Designing a minibinder against ribosomal protein uS5

The target is bacterial small ribosomal subunit protein uS5: MAQEQGQGQGGGRDQGRGGNRDNRDGGNRGGRDGQRRDGGNDNQRDDNLQDRVVNIARVAKVVKGGRRFSFSALVVVGDGKDMVGFGLGKANEVPDAIRKGGEQAKKDMIKVRKVGNTIPYEVVGRYGSAKVLMYPAKQGKGIIAGGAVRIIAELAGIHDIVCKVHGTRNHQNVVRAVIDGLKQLESIEDYARNLGKEAVDVLQSRH

The starting binder is: MSKKLRRLYRRFLKEKKKGKATKEFAMELLKQMAKELDEFYEFYKEIGTEEQVKRIKELRDMFKKLVNQ

Structure prediction before any mutation:
């Protein structure tokens, strides 16, 4: 049964399949008022994430009888606070490509360290021929950056930053370069604290 | 953090793991960190939250005390 228009939510079901024990049809739930039902929220990973599409590209394949198309979607995901990731989804239809890209982005998120609304110090991110220079900026300066870079900054909760892109303008390479740069940012406080502990251990040793 | 500090710290940790890190090396590391914390403190004063400024100042002061002993 080829059903692109199966039942609405399709009945997470038993479409042509035998029932499952995990598909309890009894109206009884575990005695708690947890608002849990069969089916649960196993597919709901994180309600605090936002996603943005950076780019959609159509990919052509030459086949006998003409051209076939698929789509790639470059998706950035973030919590607007300090977590951001990206993914590249490919599918025969744009919505599926976007969904796949978002799923991939959620698997590989990084935490971005900040001071106030900006990054703690200058960094350079690189990927391929892409080179992205990122500079801290005063509160209120805003995001001085082009499309893909701006989207990443917004989703990471960076409100003030200056970015310069050199080399390729390829969206995927630029996104990867930005992420490379943001990964390099470290919590100065944690770094100093750990360094101090390690050094003091040696200073207080009997050796 | 500067490349210099990161290289010093990596080398220090490697030597410490071998039981070879000297007190002189530990002090060199503390002095470099103290220098960079002064620079970060000035930056934090301009753009950090009040809590961030407080924390970086406490760290800067702690490292200055350690270096001056």
């Amino acid at each position: 049964m080829a059903q692109e228009q199966g039942q609405g939510q399709g009945g997470g079901r038993d479409q042509g399949r035998g029932g499952n024990r995990d598909n309890r049809d009894g109206g009884n739930r575990g005695g708690r008022d947890g608002q849990r039902r069969d089916g649960g929220n196993d597919n709901q990973r994180d309600d605090n994430l936002q996603d943005r599409v950076v780019n959609i590209a159509r990919v052509a394949k030459v086949v006998k009888g003409g051209r076939r198309f698929s789509f790639s979607a470059l998706v950035v995901v973030g919590d607007g606070k300090d977590m951001v990731g990206f993914g590249l989804g490919k599918a025969n239809e744009v919505p599926d490509a976007i969904r796949k890209g978002g799923e991939q982005a959620k698997k590989d998120m990084i935490k971005v360290r900040k001071v106030g609304n900006t990054i703690p110090y200058e960094v350079v991110g690189r990927y391929g021929s892409a080179k992205v220079l990122m500079y801290p900026a005063k509160q209120g300066k805003g995001i001085i950056a082009g499309g893909a870079v701006r989207i990443i900054a917004e989703l990471a909760g960076i409100h003030d930053i200056v970015c310069k892109v050199h080399g390729t303008r390829n969206h995927q390479n630029v996104v990867r370069a930005v992420i490379d740069g943001l990964k390099q940012l470290e919590s100065i406080e944690d770094y100093a604290r750990n360094l101090g502990k390690e050094a003091v251990d040696v200073l207080q040793s009997r050796h | 953090m500067s490349k210099k500090l990161r290289r010093l710290y990596r080398r220090f940790l490697k030597e410490k793991k071998k039981g070879k890190a000297t007190k002189e090396f530990a002090m060199e590391l503390l002095k470099q960190m103290a220098k960079e914390l002064d620079e970060f403190y000035e930056f934090y004063k301009e753009i950090g939250t009040e809590e961030q400024v407080k924390r970086i100042k406490e760290l800067r002061d702690m490292f200055k005390k350690l270096v001056n002993q």

Every structure and every effect on binding described here comes from a computer prediction, not from a measurement.

What happens when the binder takes M1F, R6V and L13Q together? M1 lies against target I188 and Y191, R6 grazes target E186 and Y191, and L13 rests on target E198. Predicted binding is reduced, so the starting design remains the parent sequence. F1 keeps the same partners and Q13 hydrogen-bonds to E198, but binder K16 loses its salt bridge to that glutamate. This may be a poor trade, though no single change can be blamed.

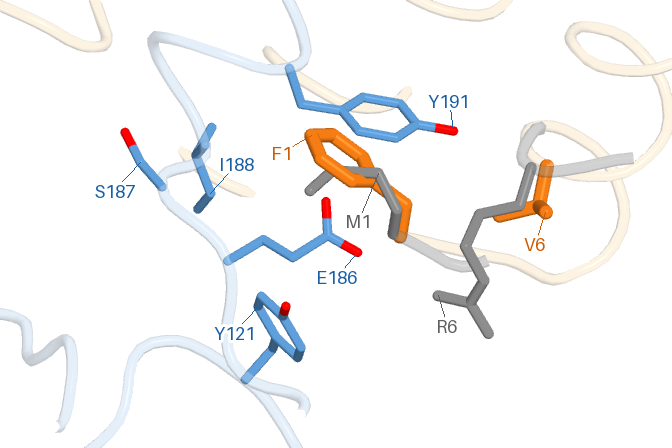
M1F and R6V near target Y121, E186, I188 and Y191, with old side chains in gray, new ones in orange and target residues in blue. Dashes in these pictures mark polar contacts in a single prediction; the text goes by what most predictions agree on, which may be fewer bonds.

Does it matter if F40Y adds a hydroxyl to a helix 2 ring that touches target Y121 and I188? Predicted binding is essentially unchanged, and F40 stays. The tyrosine keeps only the I188 contact, and its hydroxyl appears to add nothing useful.

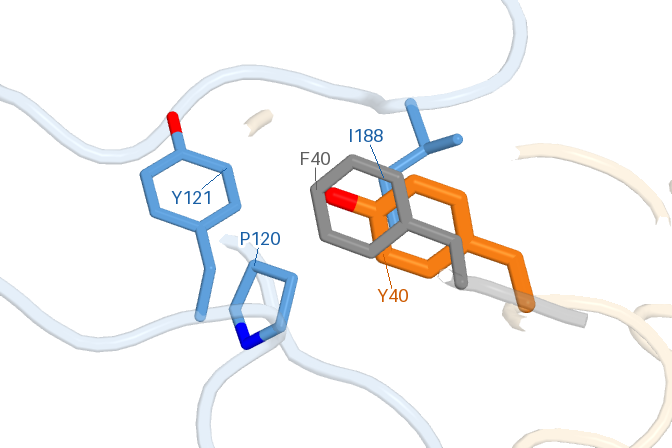
F40Y beside target P120, Y121 and I188.

How does a variant with F12Y, D38E and F63H fare? In helix 1, F12 meets target E198, A199 and V202. D38 in helix 2 has no steady target partner, and F63 in helix 3 covers target A192, L195 and G196. The variant is a better predicted binder and becomes the parent sequence. Y12 retains the ring's contacts and hydrogen-bonds to the E198 backbone, H63 exchanges packing for a hydrogen bond to the A192 backbone, and E38 stays off the interface. Bonding to the target's main chain may help, but this variant cannot separate the changes.

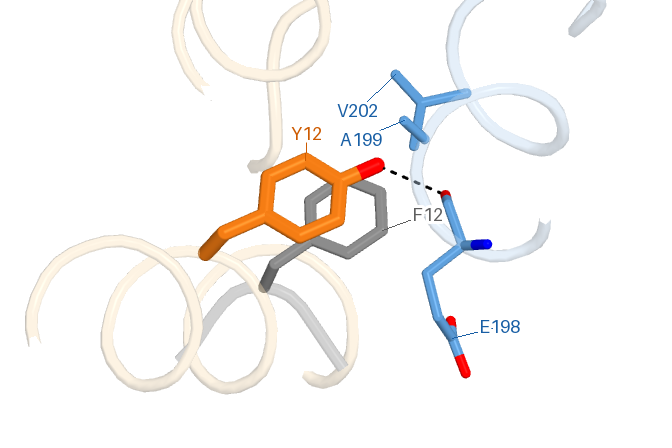
F12Y with target E198, A199 and V202.

What follows when K16G removes a helix 1 side chain that forms salt bridges with target E198 and D201 and leans on V202? The predicted loss is large, and K16 is retained. Glycine makes no steady contact, and binder Y12 and L13 lose packing too. The lysine's positive charge probably anchors this acidic patch, and flexible glycine may also loosen the helix.

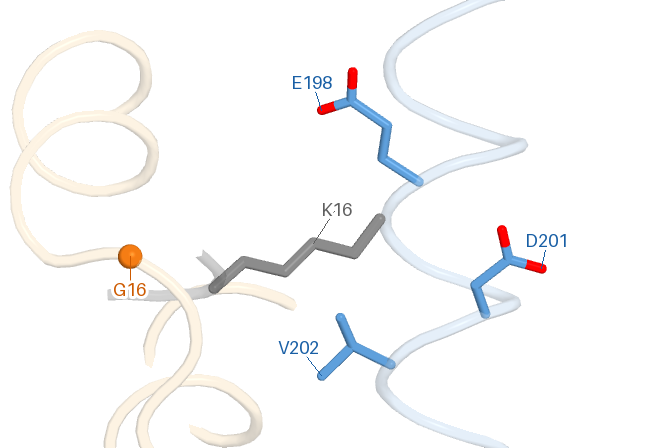
K16G opposite target E198, D201 and V202.

What about M1H, F43Y and L66V? Here M1 contacts target Y121, E186 and Y191, F43 in helix 2 sits on target V115 and P120, and L66 in helix 3 reaches target V200. This variant is predicted to bind much worse and is dropped. H1 keeps only Y121, Y43 merely skims target P120 and P136, and V66 loses touch. Each position gives up packing, so the cost may be shared.

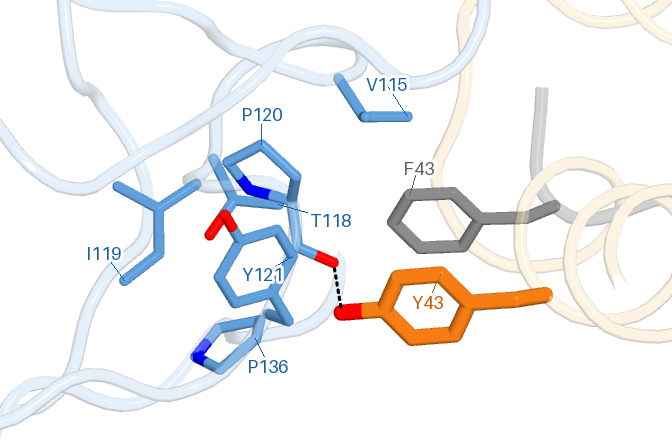
F43Y near target V115, P120, Y121 and P136.

What does L59V do, shortening a helix 3 side chain that lies against target E189 and R193? It is predicted to stabilize the complex and joins the parent sequence. V59 touches target E189 and A192, while binder I56 gains contact with E189 and binder H63 with A192. The smaller residue may let the helix settle closer, outweighing a lost salt bridge between binder R55 and E189.

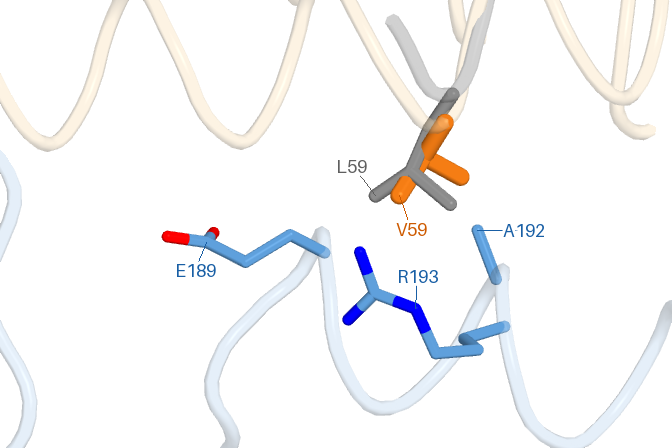
L59V beside target E189, A192 and R193.

F40 now rests on target I188, so what happens when F40M swaps its ring for a flexible chain? The variant is a poorer predicted binder and is set aside. Methionine still reaches I188, but binder F43 leaves target V115 and P120, and binder Y44 loses its hydrogen bond to target E189. Since tyrosine is tolerated, an aromatic ring here may brace its neighbors.

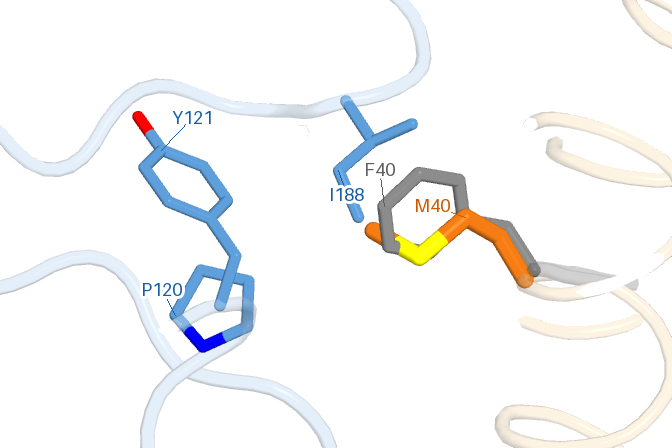
F40M with target P120, Y121 and I188.

How does the interface respond to L30F, which enlarges a helix 2 residue touching target A199? Predicted binding is reduced, and leucine stays. The ring spreads across target L195, A199, V202 and L203, yet binder Y9 loses its contact with target E198, and Y12 loses its backbone hydrogen bond and its A199 contact. Despite new contacts elsewhere, the added bulk seems to disturb helix 1.

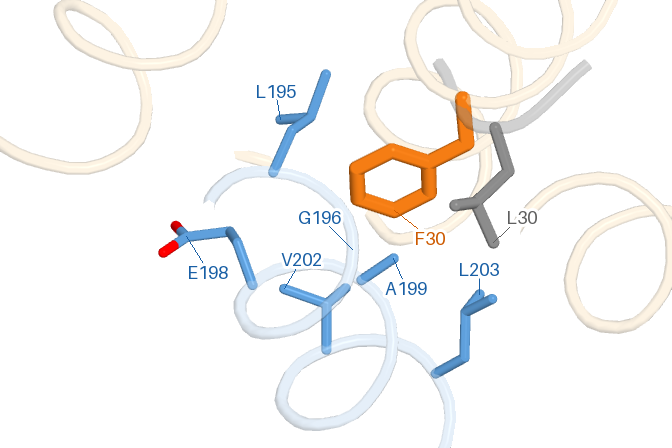
L30F among target L195, A199, V202 and L203.

What if I47N puts a polar amide at the end of helix 2, where isoleucine touches target V115? The result is a predicted gain, and N47 is carried forward. The asparagine hydrogen-bonds to the backbone of target Q139. Loops often leave main-chain groups available, and pairing with one is apparently worth more here than the hydrophobic contact.

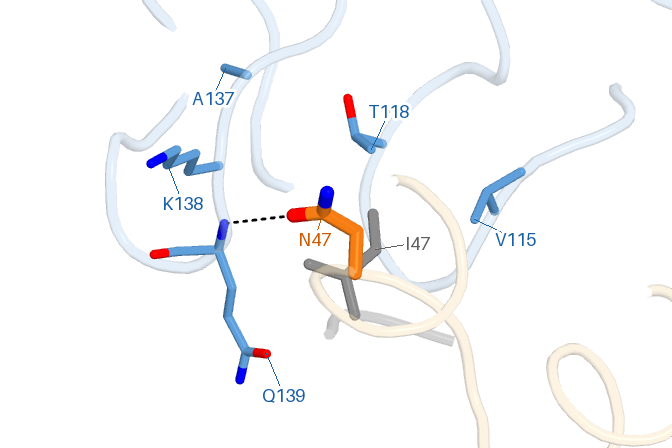
I47N near target V115, K138 and Q139.

What comes of the reversal Y12F, given that Y12 bonds to the target's E198 backbone and touches E198, A199 and V202? Predicted binding is about the same, and Y12 remains. Phenylalanine preserves the packing without the hydrogen bond. The ring therefore seems to do the work, which suggests that the earlier gain owes more to F63H or D38E.

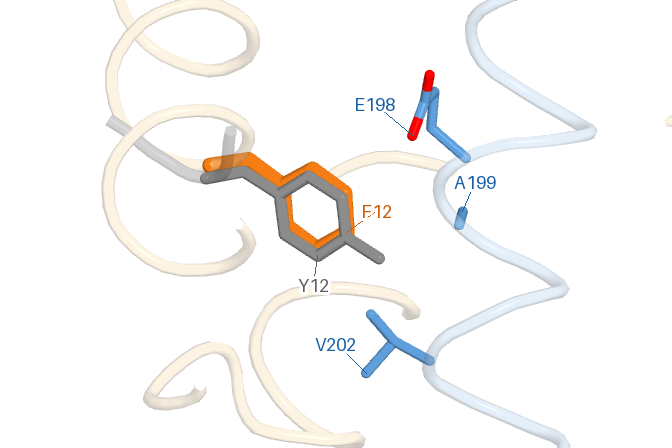
Y12F against target E198, A199 and V202.

What is the effect of G48R, in a binder loop that brushes target V115 and G116? It is predicted to destabilize the complex greatly, so glycine is kept. Arginine only grazes V115, while binder F43 loses its hold on target V115 and P120. The turn may need glycine's small size or unusual backbone angles to position helix 2.

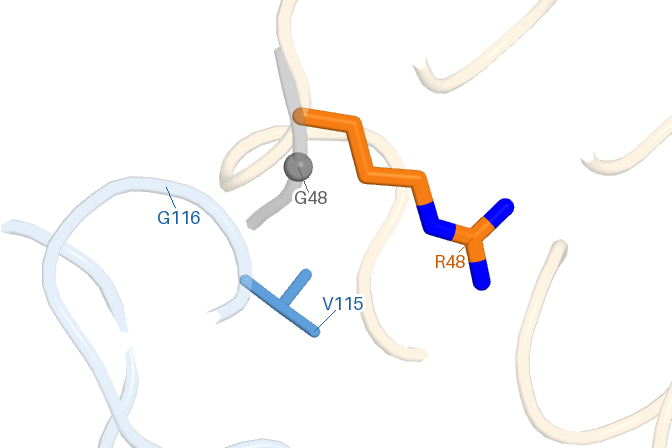
G48R beside target V115 and G116.

Does L5M make a difference in helix 1, where leucine lightly touches target Y191 and L195? Predicted binding is effectively unchanged, and the parent sequence stands. Methionine makes the same glancing contacts, so either hydrophobic residue seems adequate at this edge.

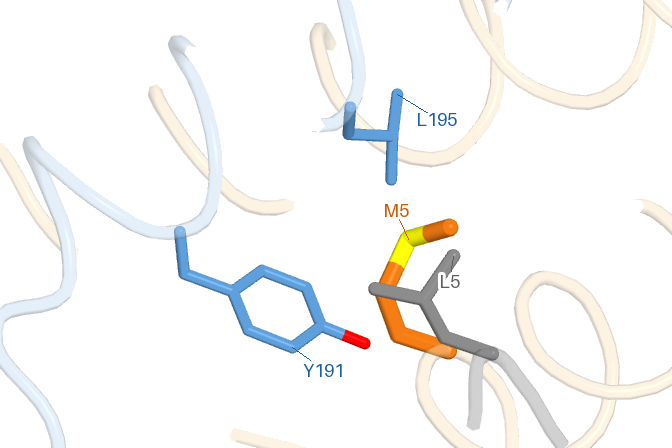
L5M near target Y191 and L195.

How do L13V, K23E and L29I act together? L13 touches target E198. In helix 2, K23 lies along target V202 and L203 and bonds to the S205 backbone, while L29 meets target L195. The variant is predicted to bind worse and is discarded. I29 keeps its partner, but V13 scarcely reaches E198, and E23 retains only L203. Glutamate's side chain cannot donate a hydrogen bond as lysine's does, which may explain part of the loss.

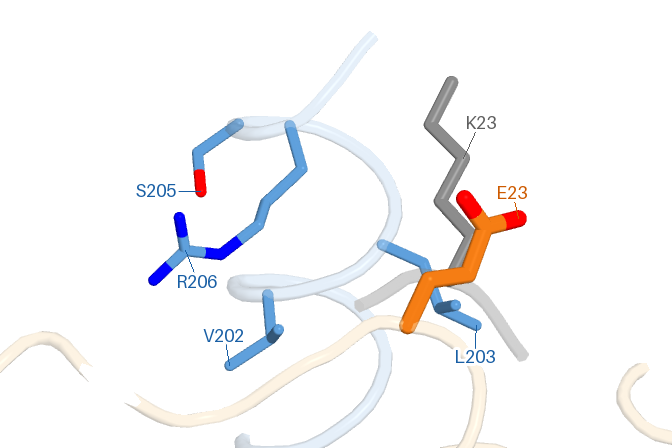
K23E with target V202, L203, S205 and R206.

What happens with R6Q, when this helix 1 arginine now hydrogen-bonds to target Y121? Predicted binding holds about level, and R6 stays. Glutamine gives up the bond and only brushes target Y191, suggesting that the bond contributes little.

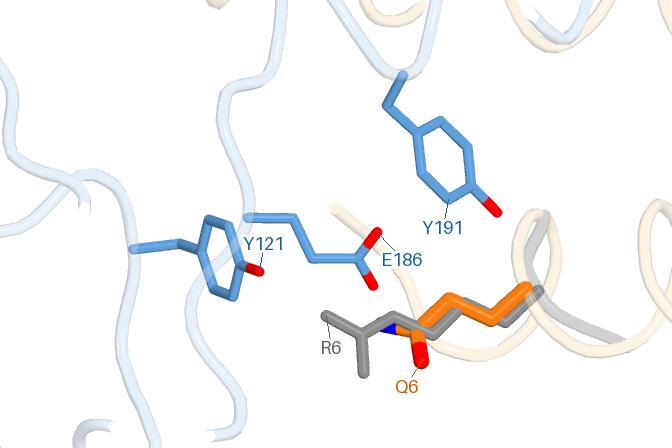
R6Q near target Y121, E186 and Y191.

What should we expect from L5G, F43I and N47D? L5 skims target Y191 and L195, F43 covers target V115, P120 and P136, and N47 bonds to the target's Q139 backbone. Predicted binding is sharply reduced, and the changes are not kept. G5 loses contact, I43 holds only V115, and D47 just grazes target G116. A new salt bridge from binder R6 to target E122 does not compensate. The missing ring, the missing amide and a glycine within a helix are all plausible causes.

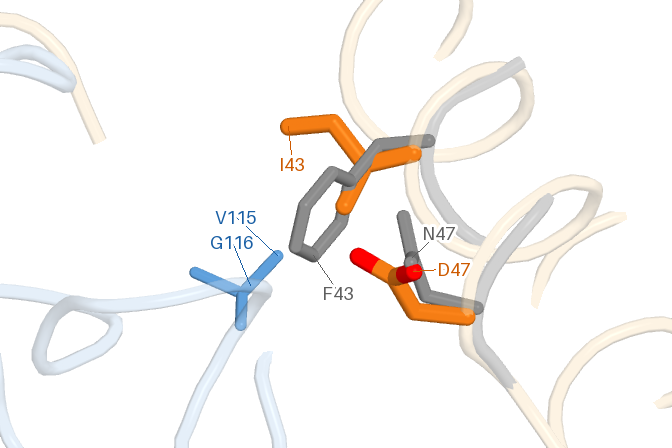
F43I and N47D near target V115 and G116, with the old binder laid onto the new pose.

The best design carries F12Y, D38E, I47N, L59V and F63H. It is a far better predicted binder than the start, with a confidently modelled interface: MSKKLRRLYRRYLKEKKKGKATKEFAMELLKQMAKELEEFYEFYKENGTEEQVKRIKEVRDMHKKLVNQ

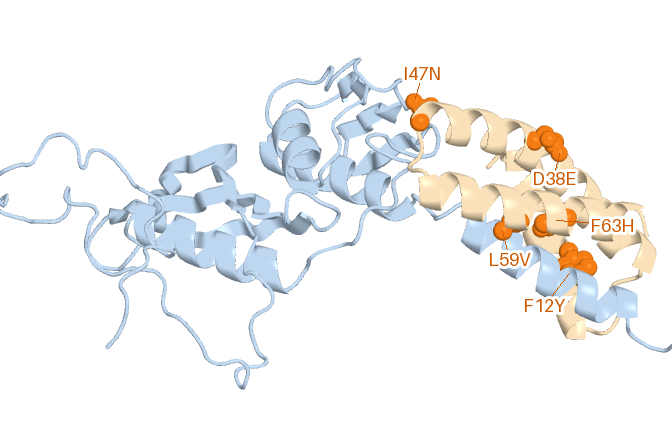
The final complex, with the target in pale blue, the binder in pale orange and side chains that differ from the start as orange spheres.

What, then, does this target want? The predictions favor a hydrophobic binder face, including A26, L29, L30, M33 and L37, against the target's helical surface from Y191 to L203. They favor aromatic rings at binder positions 12 and 40, and lysine at 16 facing target E198 and D201. Valine is preferred to leucine at binder position 59, and asparagine to isoleucine at 47, where it reaches the target's loop backbone. Binder L13, K23, F43 and H63 also look useful, although that evidence comes only from combined changes.

The predictions argue against removing the binder's side chain at 16, losing the ring at 40, crowding position 30 with phenylalanine or replacing the loop glycine at 48 with arginine. Extra contacts at one position are not enough when its neighbors lose their own hold on the target.